# Mutating a nanobody against the protease adaptor ClpS

The target is the ATP-dependent Clp protease adaptor ClpS from Saprospiraceae: MSTFSFSSYESEEVLLDETTTIDQQELIVYNDDHNTFEWVINCFVDVLRHTQEQAEQLSYMIHFTGKASVKIGSYIMLKPFKEALTDKGLSVVIS

The starting nanobody, numbered sequentially along its chain: QVQLVESGGGLVQAGGSLRLSCAASGYTSSIKAIGWFRQAPGKEREGVAAMIFTINVALYADSVKGRFTISRDKGKNTVYLQMDSLKPEDTATYYCAAATRGSTIKSKGQWGQGTQVTVSS

A model of the two together, with the target as the first chain:
């Protein structure tokens, strides 16, 4: 499978500026053959509060690379987002 | 239906440049994005770059970021991939593909025939 990788420089810069312990996992969405682009975009806006532009960019990244990291955080913070997106029919994992 | 035609491939020395074109025809109003994929012998096809028409945003694979530039001619359904600072590992067949309205996110859409890019050392 081919992969795209987005830079996470903004996340790394924030981490370098803080003294807190950070447990960073990724909420990863995989492509699937059931959901339209339009549905996936709406899920990202509604659940993750992404802008329309961010949601489109991520949805096409999933299409072209097979998956995308759509949110970063602790397992406890990510779990409700994973559950909400899964309930909407998306293929979602925390890793 | 949408038809895609790639052109612009060839043989070039490392450090050189090539410009690929992807011309779309047919039901082009349905096109939401055009992307480039490449495949070297014995390897899986990989995404290289994509232009999202609805928000006019370009996406790039990390391996080509800073070296490749995708662009679109406004008023035409043609997408270009400018490839600079080419390396031997960029050698592959390059394909363009369209994502169309109503597609599922896994749908591959319409693919072109491919154009060969060979980068010699």
């Amino acid at each position: 499978m081919s992969t795209f990788s987005f830079s996470s420089y903004e996340s790394e810069e924030v981490l370098l500026d803080e003294t807190t312990t950070i447990d960073q996992q990724e909420l990863i969405v995989y492509n699937d053959d059931h959901n339209t682009f339009e549905w996936v975009i709406n899920c990202f806006v509604d659940v993750l509060r992404h802008t329309q532009e961010q949601a489109e960019q991520l949805s096409y990244m999933i299409h072209f690379t097979g998956k995308a990291s759509v949110k970063i955080g602790s397992y406890i913070m990510l779990k409700p987002f994973k559950e909400a997106l899964t309930d909407k029919g998306l293929s979602v994992v925390i890793s | 239906q949408v038809q895609l035609v790639e052109s612009g491939g060839g043989l070039v020395q490392a450090g050189g440049s090539l410009r690929l074109s992807c011309a779309a025809s047919g039901y082009t109003s349905s096109i939401k994005a055009i992307g480039w994929f490449r495949q070297a012998p014995g390897k899986e096809r990989e995404g290289v770059a994509a232009m999202i028409f609805t928000i006019n945003v370009a996406l790039y694979a990390d391996s080509v970021k800073g070296r490749f530039t995708i662009s679109r001619d406004k008023g035409k359904n043609t997408v270009y991939l400018q490839m600079d600072s080419l390396k031997p590992e960029d050698t592959a067949t390059y394909y363009c593909a369209a994502a169309t309205r109503g597609s599922t996110i896994k749908s591959k859409g319409q693919w072109g025939q491919g154009t060969q890019v060979t980068v010699s050392s």

Every structure and outcome here comes from computational prediction, and none has been measured in a lab.

## A99V + T104M + I105D + K106R

With these CDR3 mutations, computed binding goes up sharply. The pose shifts, and M104 takes over much of the role of I105. It packs against target F37 and V40, reaches S59, I62 and H63, and hydrogen bonds through its backbone to N31, N35 and H63. A long, flexible, nonpolar side chain plausibly suits this partly hydrophobic site.

V99 touches target Y60 and F64 as well as F37, the alanine's only partner. Position 106 leaves target N31, D32 and D33, and the arginine hydrogen bonds to the backbone of H63 and F64. D105 lands near the like-charged target D33, while a backbone hydrogen bond with target F37 passes from binder S103 to G102.

No mutation can take sole credit. This variant becomes the template, the best design so far and the one that new variants are built on and compared with.

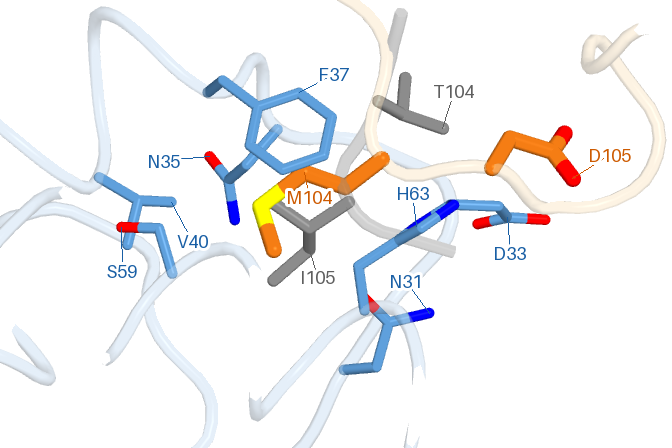
T104M and I105D among target residues including D33, F37, V40 and H63, with old side chains in gray, new ones in orange and the target's in blue. Each close-up shows one of several predicted models, with close polar atoms joined by dashes; the text goes by what most predictions agree on, which may be fewer bonds.

## S103T

Predicted affinity stays about level with S103T. The serine only grazes target N35, T36 and F37, and threonine does likewise while also brushing D33. Elsewhere, binder I55 loses its packing against target E53, at no evident cost. The template keeps serine.

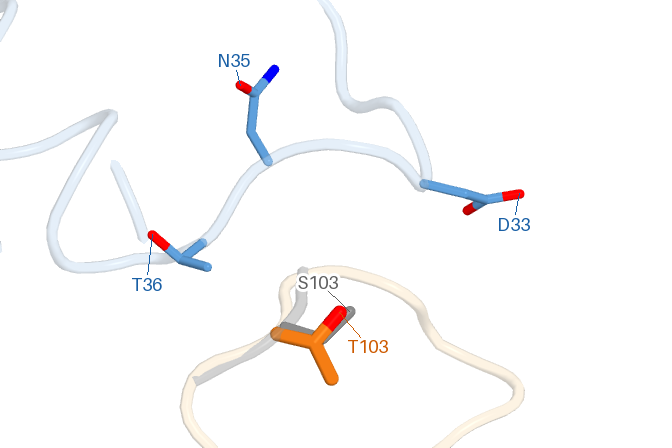
S103T beside target D33, N35 and T36.

## S103P

S103P is a poorer predicted binder and is dropped. Proline makes the same faint contacts with target N35, T36 and F37, so these don't explain the loss. Unlike serine or threonine, it lacks a backbone NH and restricts backbone angles, which may suit this point in the loop badly.

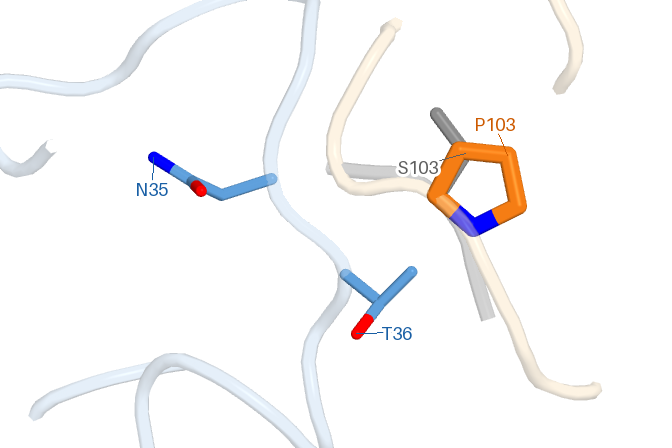
S103P beside target N35 and T36.

## I52Y

In CDR2, I52Y is predicted to impair binding. Tyrosine retains the isoleucine's packing on target Y60 and adds both packing and a hydrogen bond with E56. However, binder I55 loses its own contact with E56. The larger ring may displace its neighbor, cancelling the value of the new bond. Isoleucine stays.

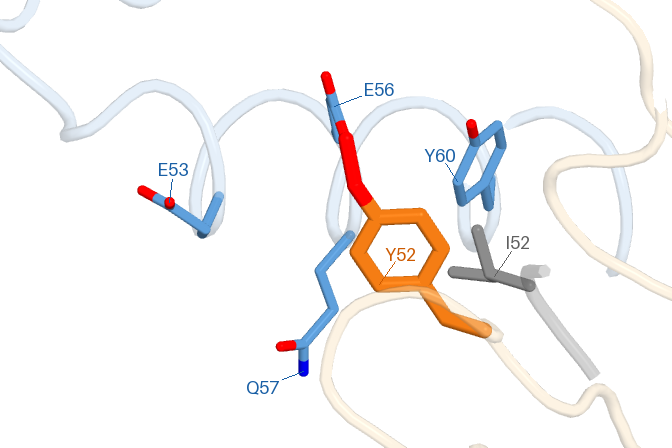
I52Y with target E53, E56, Q57 and Y60.

## K32Y

The CDR1 mutation K32Y leaves computed binding essentially unchanged. Lysine and tyrosine both just skim target Y60, so the new ring finds little to pack against. It is not carried forward.

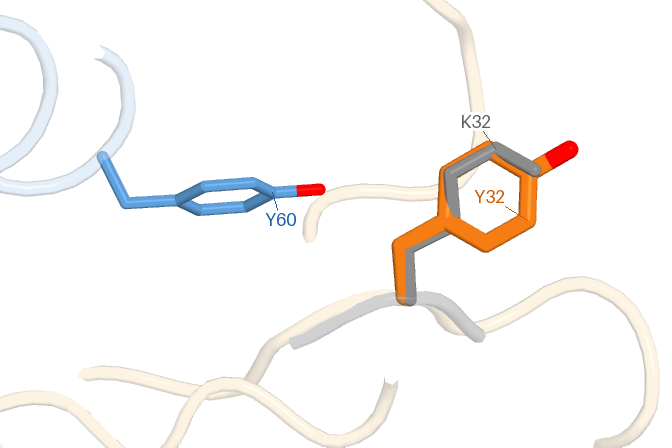
K32Y near target Y60.

## D105N

D105N is expected to bind about as well as the template. Asparagine keeps the packing against target D33 and removes the pairing of negative charges. That looks helpful on paper, but the result suggests the repulsion costs little, perhaps because water screens it. D105 remains.

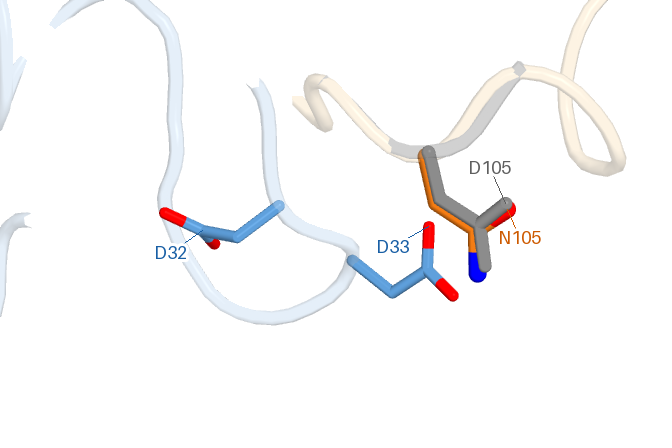
D105N next to target D32 and D33.

## V99I

Predicted affinity hardly moves with V99I. Isoleucine still packs on target F37 and Y60 but trades F64 for H63, and binder A33 also loses contact with F64. The extra carbon seems to rearrange the packing without improving it, and the template keeps valine.

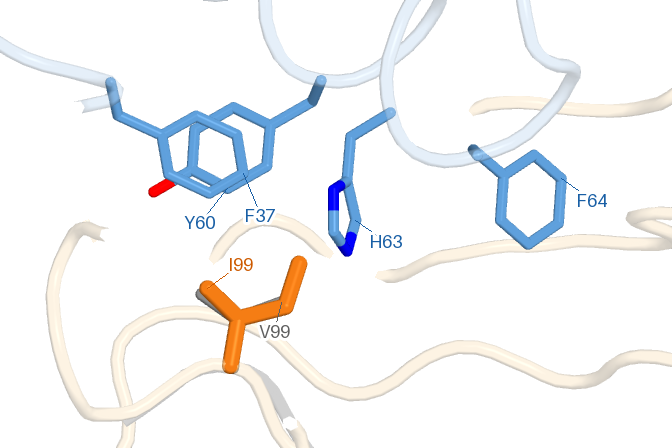
V99I among target F37, Y60, H63 and F64.

## K32Y + T54M + D105R + R106Q

This combination is expected to be a much weaker binder and is discarded. The model cannot place it on the target with confidence, so any explanation rests on the old contacts. Methionine cannot reproduce the hydrogen bond from T54 to target E56, and glutamine may be too short to reach the backbone of target H63 and F64 as R106 does.

D105R might be expected to attract target D33, but any benefit fails to rescue the set. K32Y was neutral alone, which casts suspicion on the other mutations without singling one out.

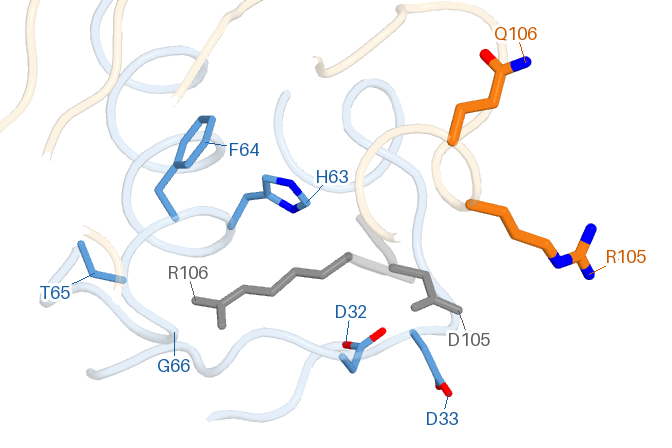
R106Q and D105R, with the variant laid onto the template's pose, near target D32, D33, H63 and F64.

## V57N + V99A + G102S + D105E

Computed binding goes down steeply for this set. Back as alanine, position 99 loses target F37 and only brushes Y60 and F64. N57 exchanges the valine's packing on target Q57 for a hydrogen bond, S102 retains the backbone bond with target F37, and E105 still puts a negative charge beside target D33.

Lost packing in the aromatic patch is a plausible cause, though V99A is not tested alone. None of these mutations is kept.

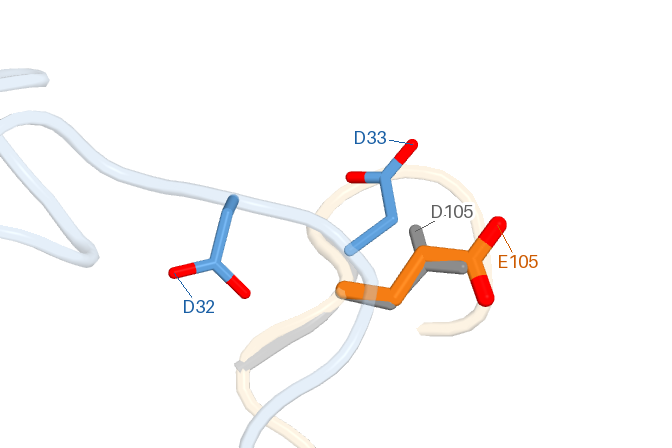
D105E next to target D32 and D33.

## G102Y

With G102Y, predicted affinity decreases. The backbone hydrogen bond with target F37 survives and the ring gains no packing, so the contacts show no clear cause. The bulky side chain may simply be awkward for the loop to accommodate. The template is unchanged.

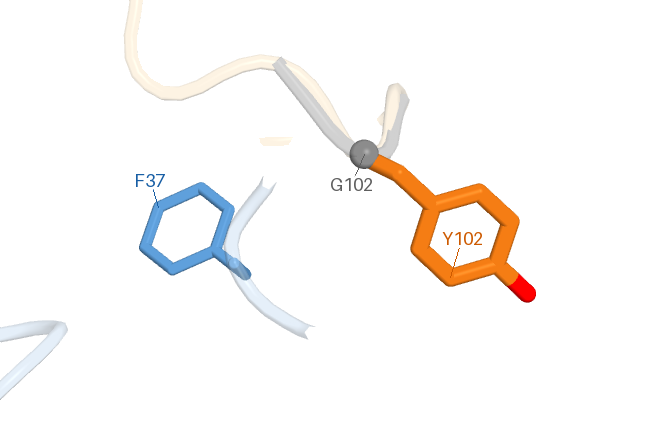
G102Y beside target F37.

## G35F + R101L + G102T + S103L

Together, these mutations yield a far poorer predicted binder, which is set aside. No reliable pose emerges. In the template, binder G35 lightly touches target F64, R101 and S103 skim target F37, and G102 makes the backbone bond with it. Phenylalanine at 35 could crowd the interface, or the run of CDR3 changes could reshape the loop, but these possibilities cannot be separated.

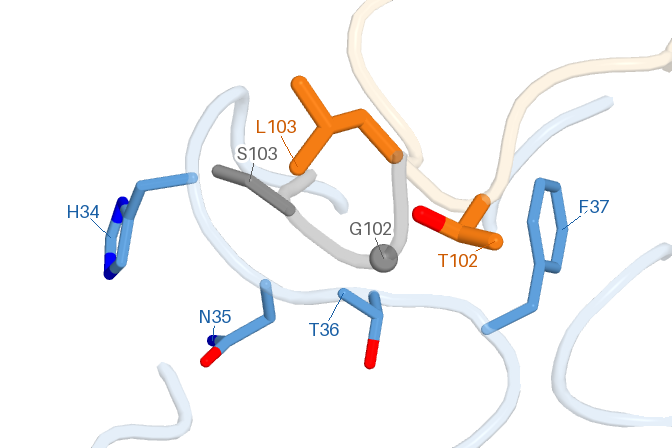
G102T and S103L with target H34, N35, T36 and F37.

## G102P

G102P is predicted to improve binding and joins the template. Proline preserves the backbone hydrogen bond with target F37 and adds packing against T36, which neither glycine nor tyrosine provided. Its compact ring may also hold the loop in a suitable shape. The same residue was unfavorable at 103, so its value appears to depend on the exact position.

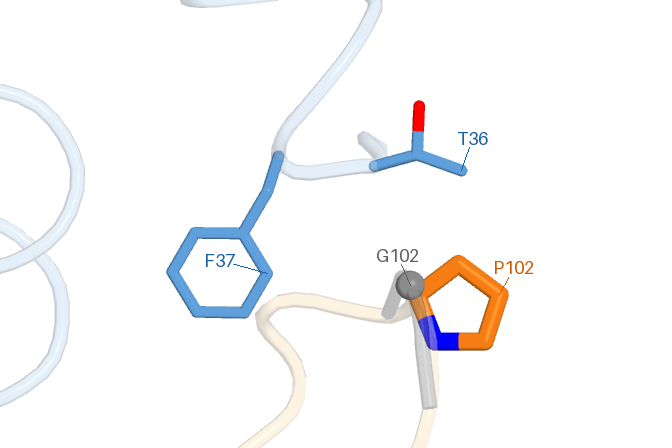
G102P beside target T36 and F37.

## K32Q + V57I + V99I + P102S

Predicted affinity decreases greatly with this group, and the template stands. Q32 grazes target Y60 as lysine did, I57 still packs on target Q57, and I99 adds target H63 to the valine's partners. S102 keeps the backbone bond with target F37 but loses T36.

Since proline helped on its own and V99I was neutral in an earlier template, P102S is the natural suspect. Even so, the modest contact changes don't fully explain so large a drop.

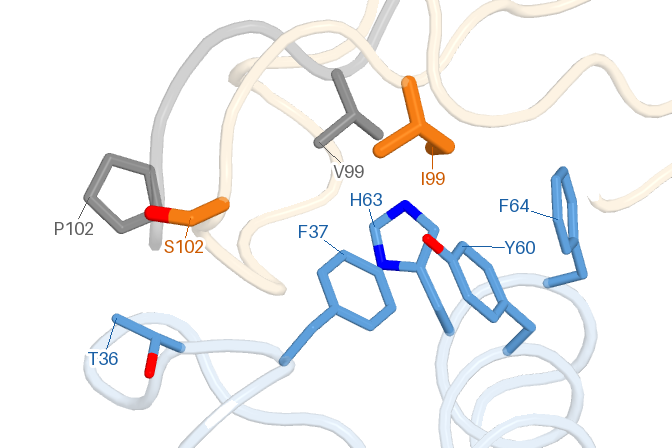
V99I and P102S with target T36, F37, Y60, H63 and F64.

## G109L

The G109L variant is a better predicted binder and becomes the template. Glycine at this CDR3 position has no consistent target contact, and leucine only brushes target H63. That seems too little to explain the gain, which may instead come from steadying the loop.

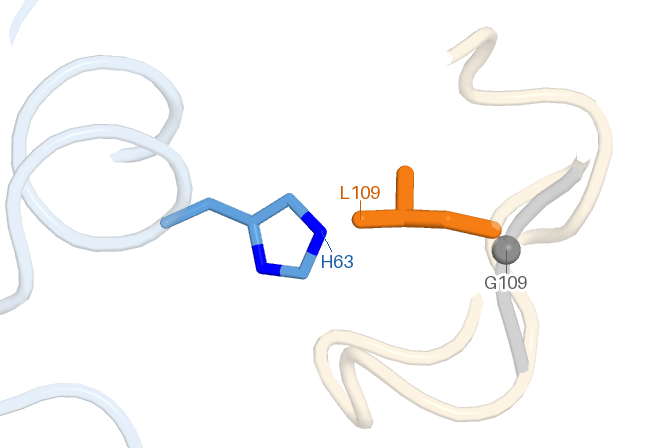
G109L near target H63.

## I34M

Computed binding holds steady with I34M in CDR1. Both side chains have only marginal contact with target F64, so this exchange of similarly sized nonpolar residues changes little at the interface. Isoleucine is retained.

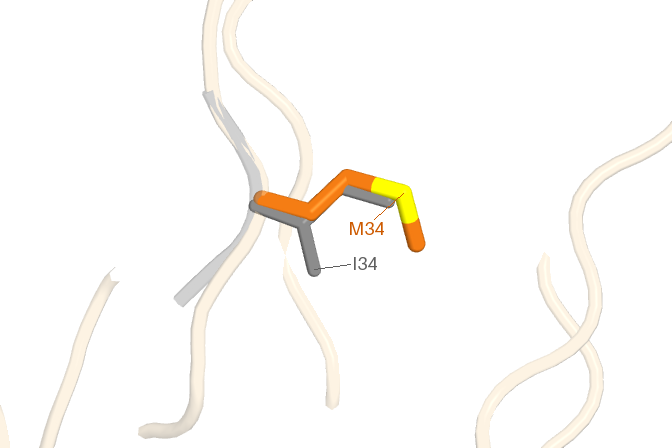
I34M, with no target residue close enough to be drawn.

## T54S

T54S makes no appreciable difference to predicted affinity. Serine maintains the hydrogen bond to target E56, and binder I52 picks up packing against that same residue. Threonine's methyl group appears dispensable as long as the hydroxyl remains. The template keeps T54.

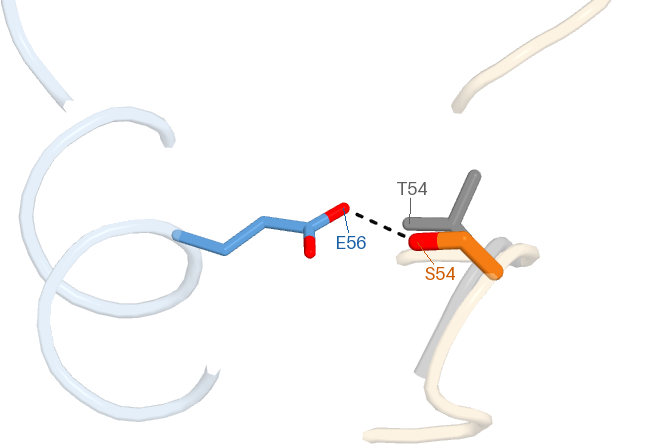
T54S beside target E56.

## What ClpS wants from a binder

The best design overall carries A99V + G102P + T104M + I105D + K106R + G109L. It has a confidently modelled interface and is expected to be a much stronger binder than the starting nanobody.

Its sequence is: QVQLVESGGGLVQAGGSLRLSCAASGYTSSIKAIGWFRQAPGKEREGVAAMIFTINVALYADSVKGRFTISRDKGKNTVYLQMDSLKPEDTATYYCAAVTRPSMDRSKLQWGQGTQVTVSS

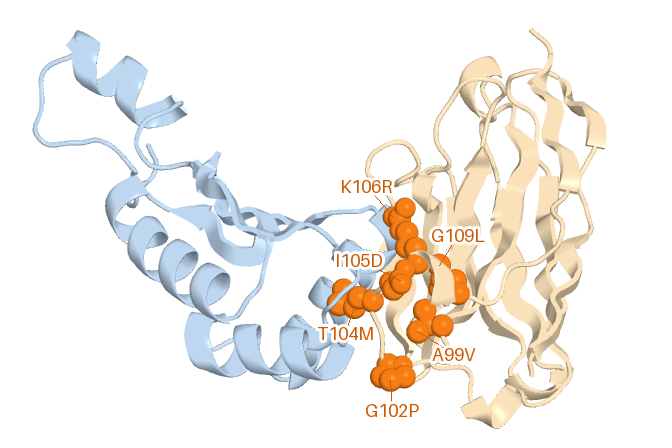
The final complex, with the target in pale blue, the binder in pale orange and side chains that differ from the start as orange spheres.

The predictions favor a CDR3 that combines nonpolar packing with backbone hydrogen bonds. M104 lies against target F37, V40, I62 and H63, and R106 bonds to the backbone of target H63 and F64, although neither binder residue was varied alone. Position 99 suits valine or isoleucine against the target's aromatic F37, Y60 and F64. Proline is favored at 102, serine or threonine at 103, and leucine over glycine at 109. Position 105 accepts aspartate or asparagine.

Outside CDR3, binder A33, I52 and L59 cover target Y60, while binder F37 and A50 meet target F64. Isoleucine is preferred to tyrosine at 52, and either small hydroxyl side chain at 54 can reach target E56.

The predictions argue against tyrosine at 52 or 102 and proline at 103. More tentatively, because the evidence comes from combined mutations, they discourage shrinking V99, putting serine at 102, or giving up the hydrogen bonds of T54 and R106.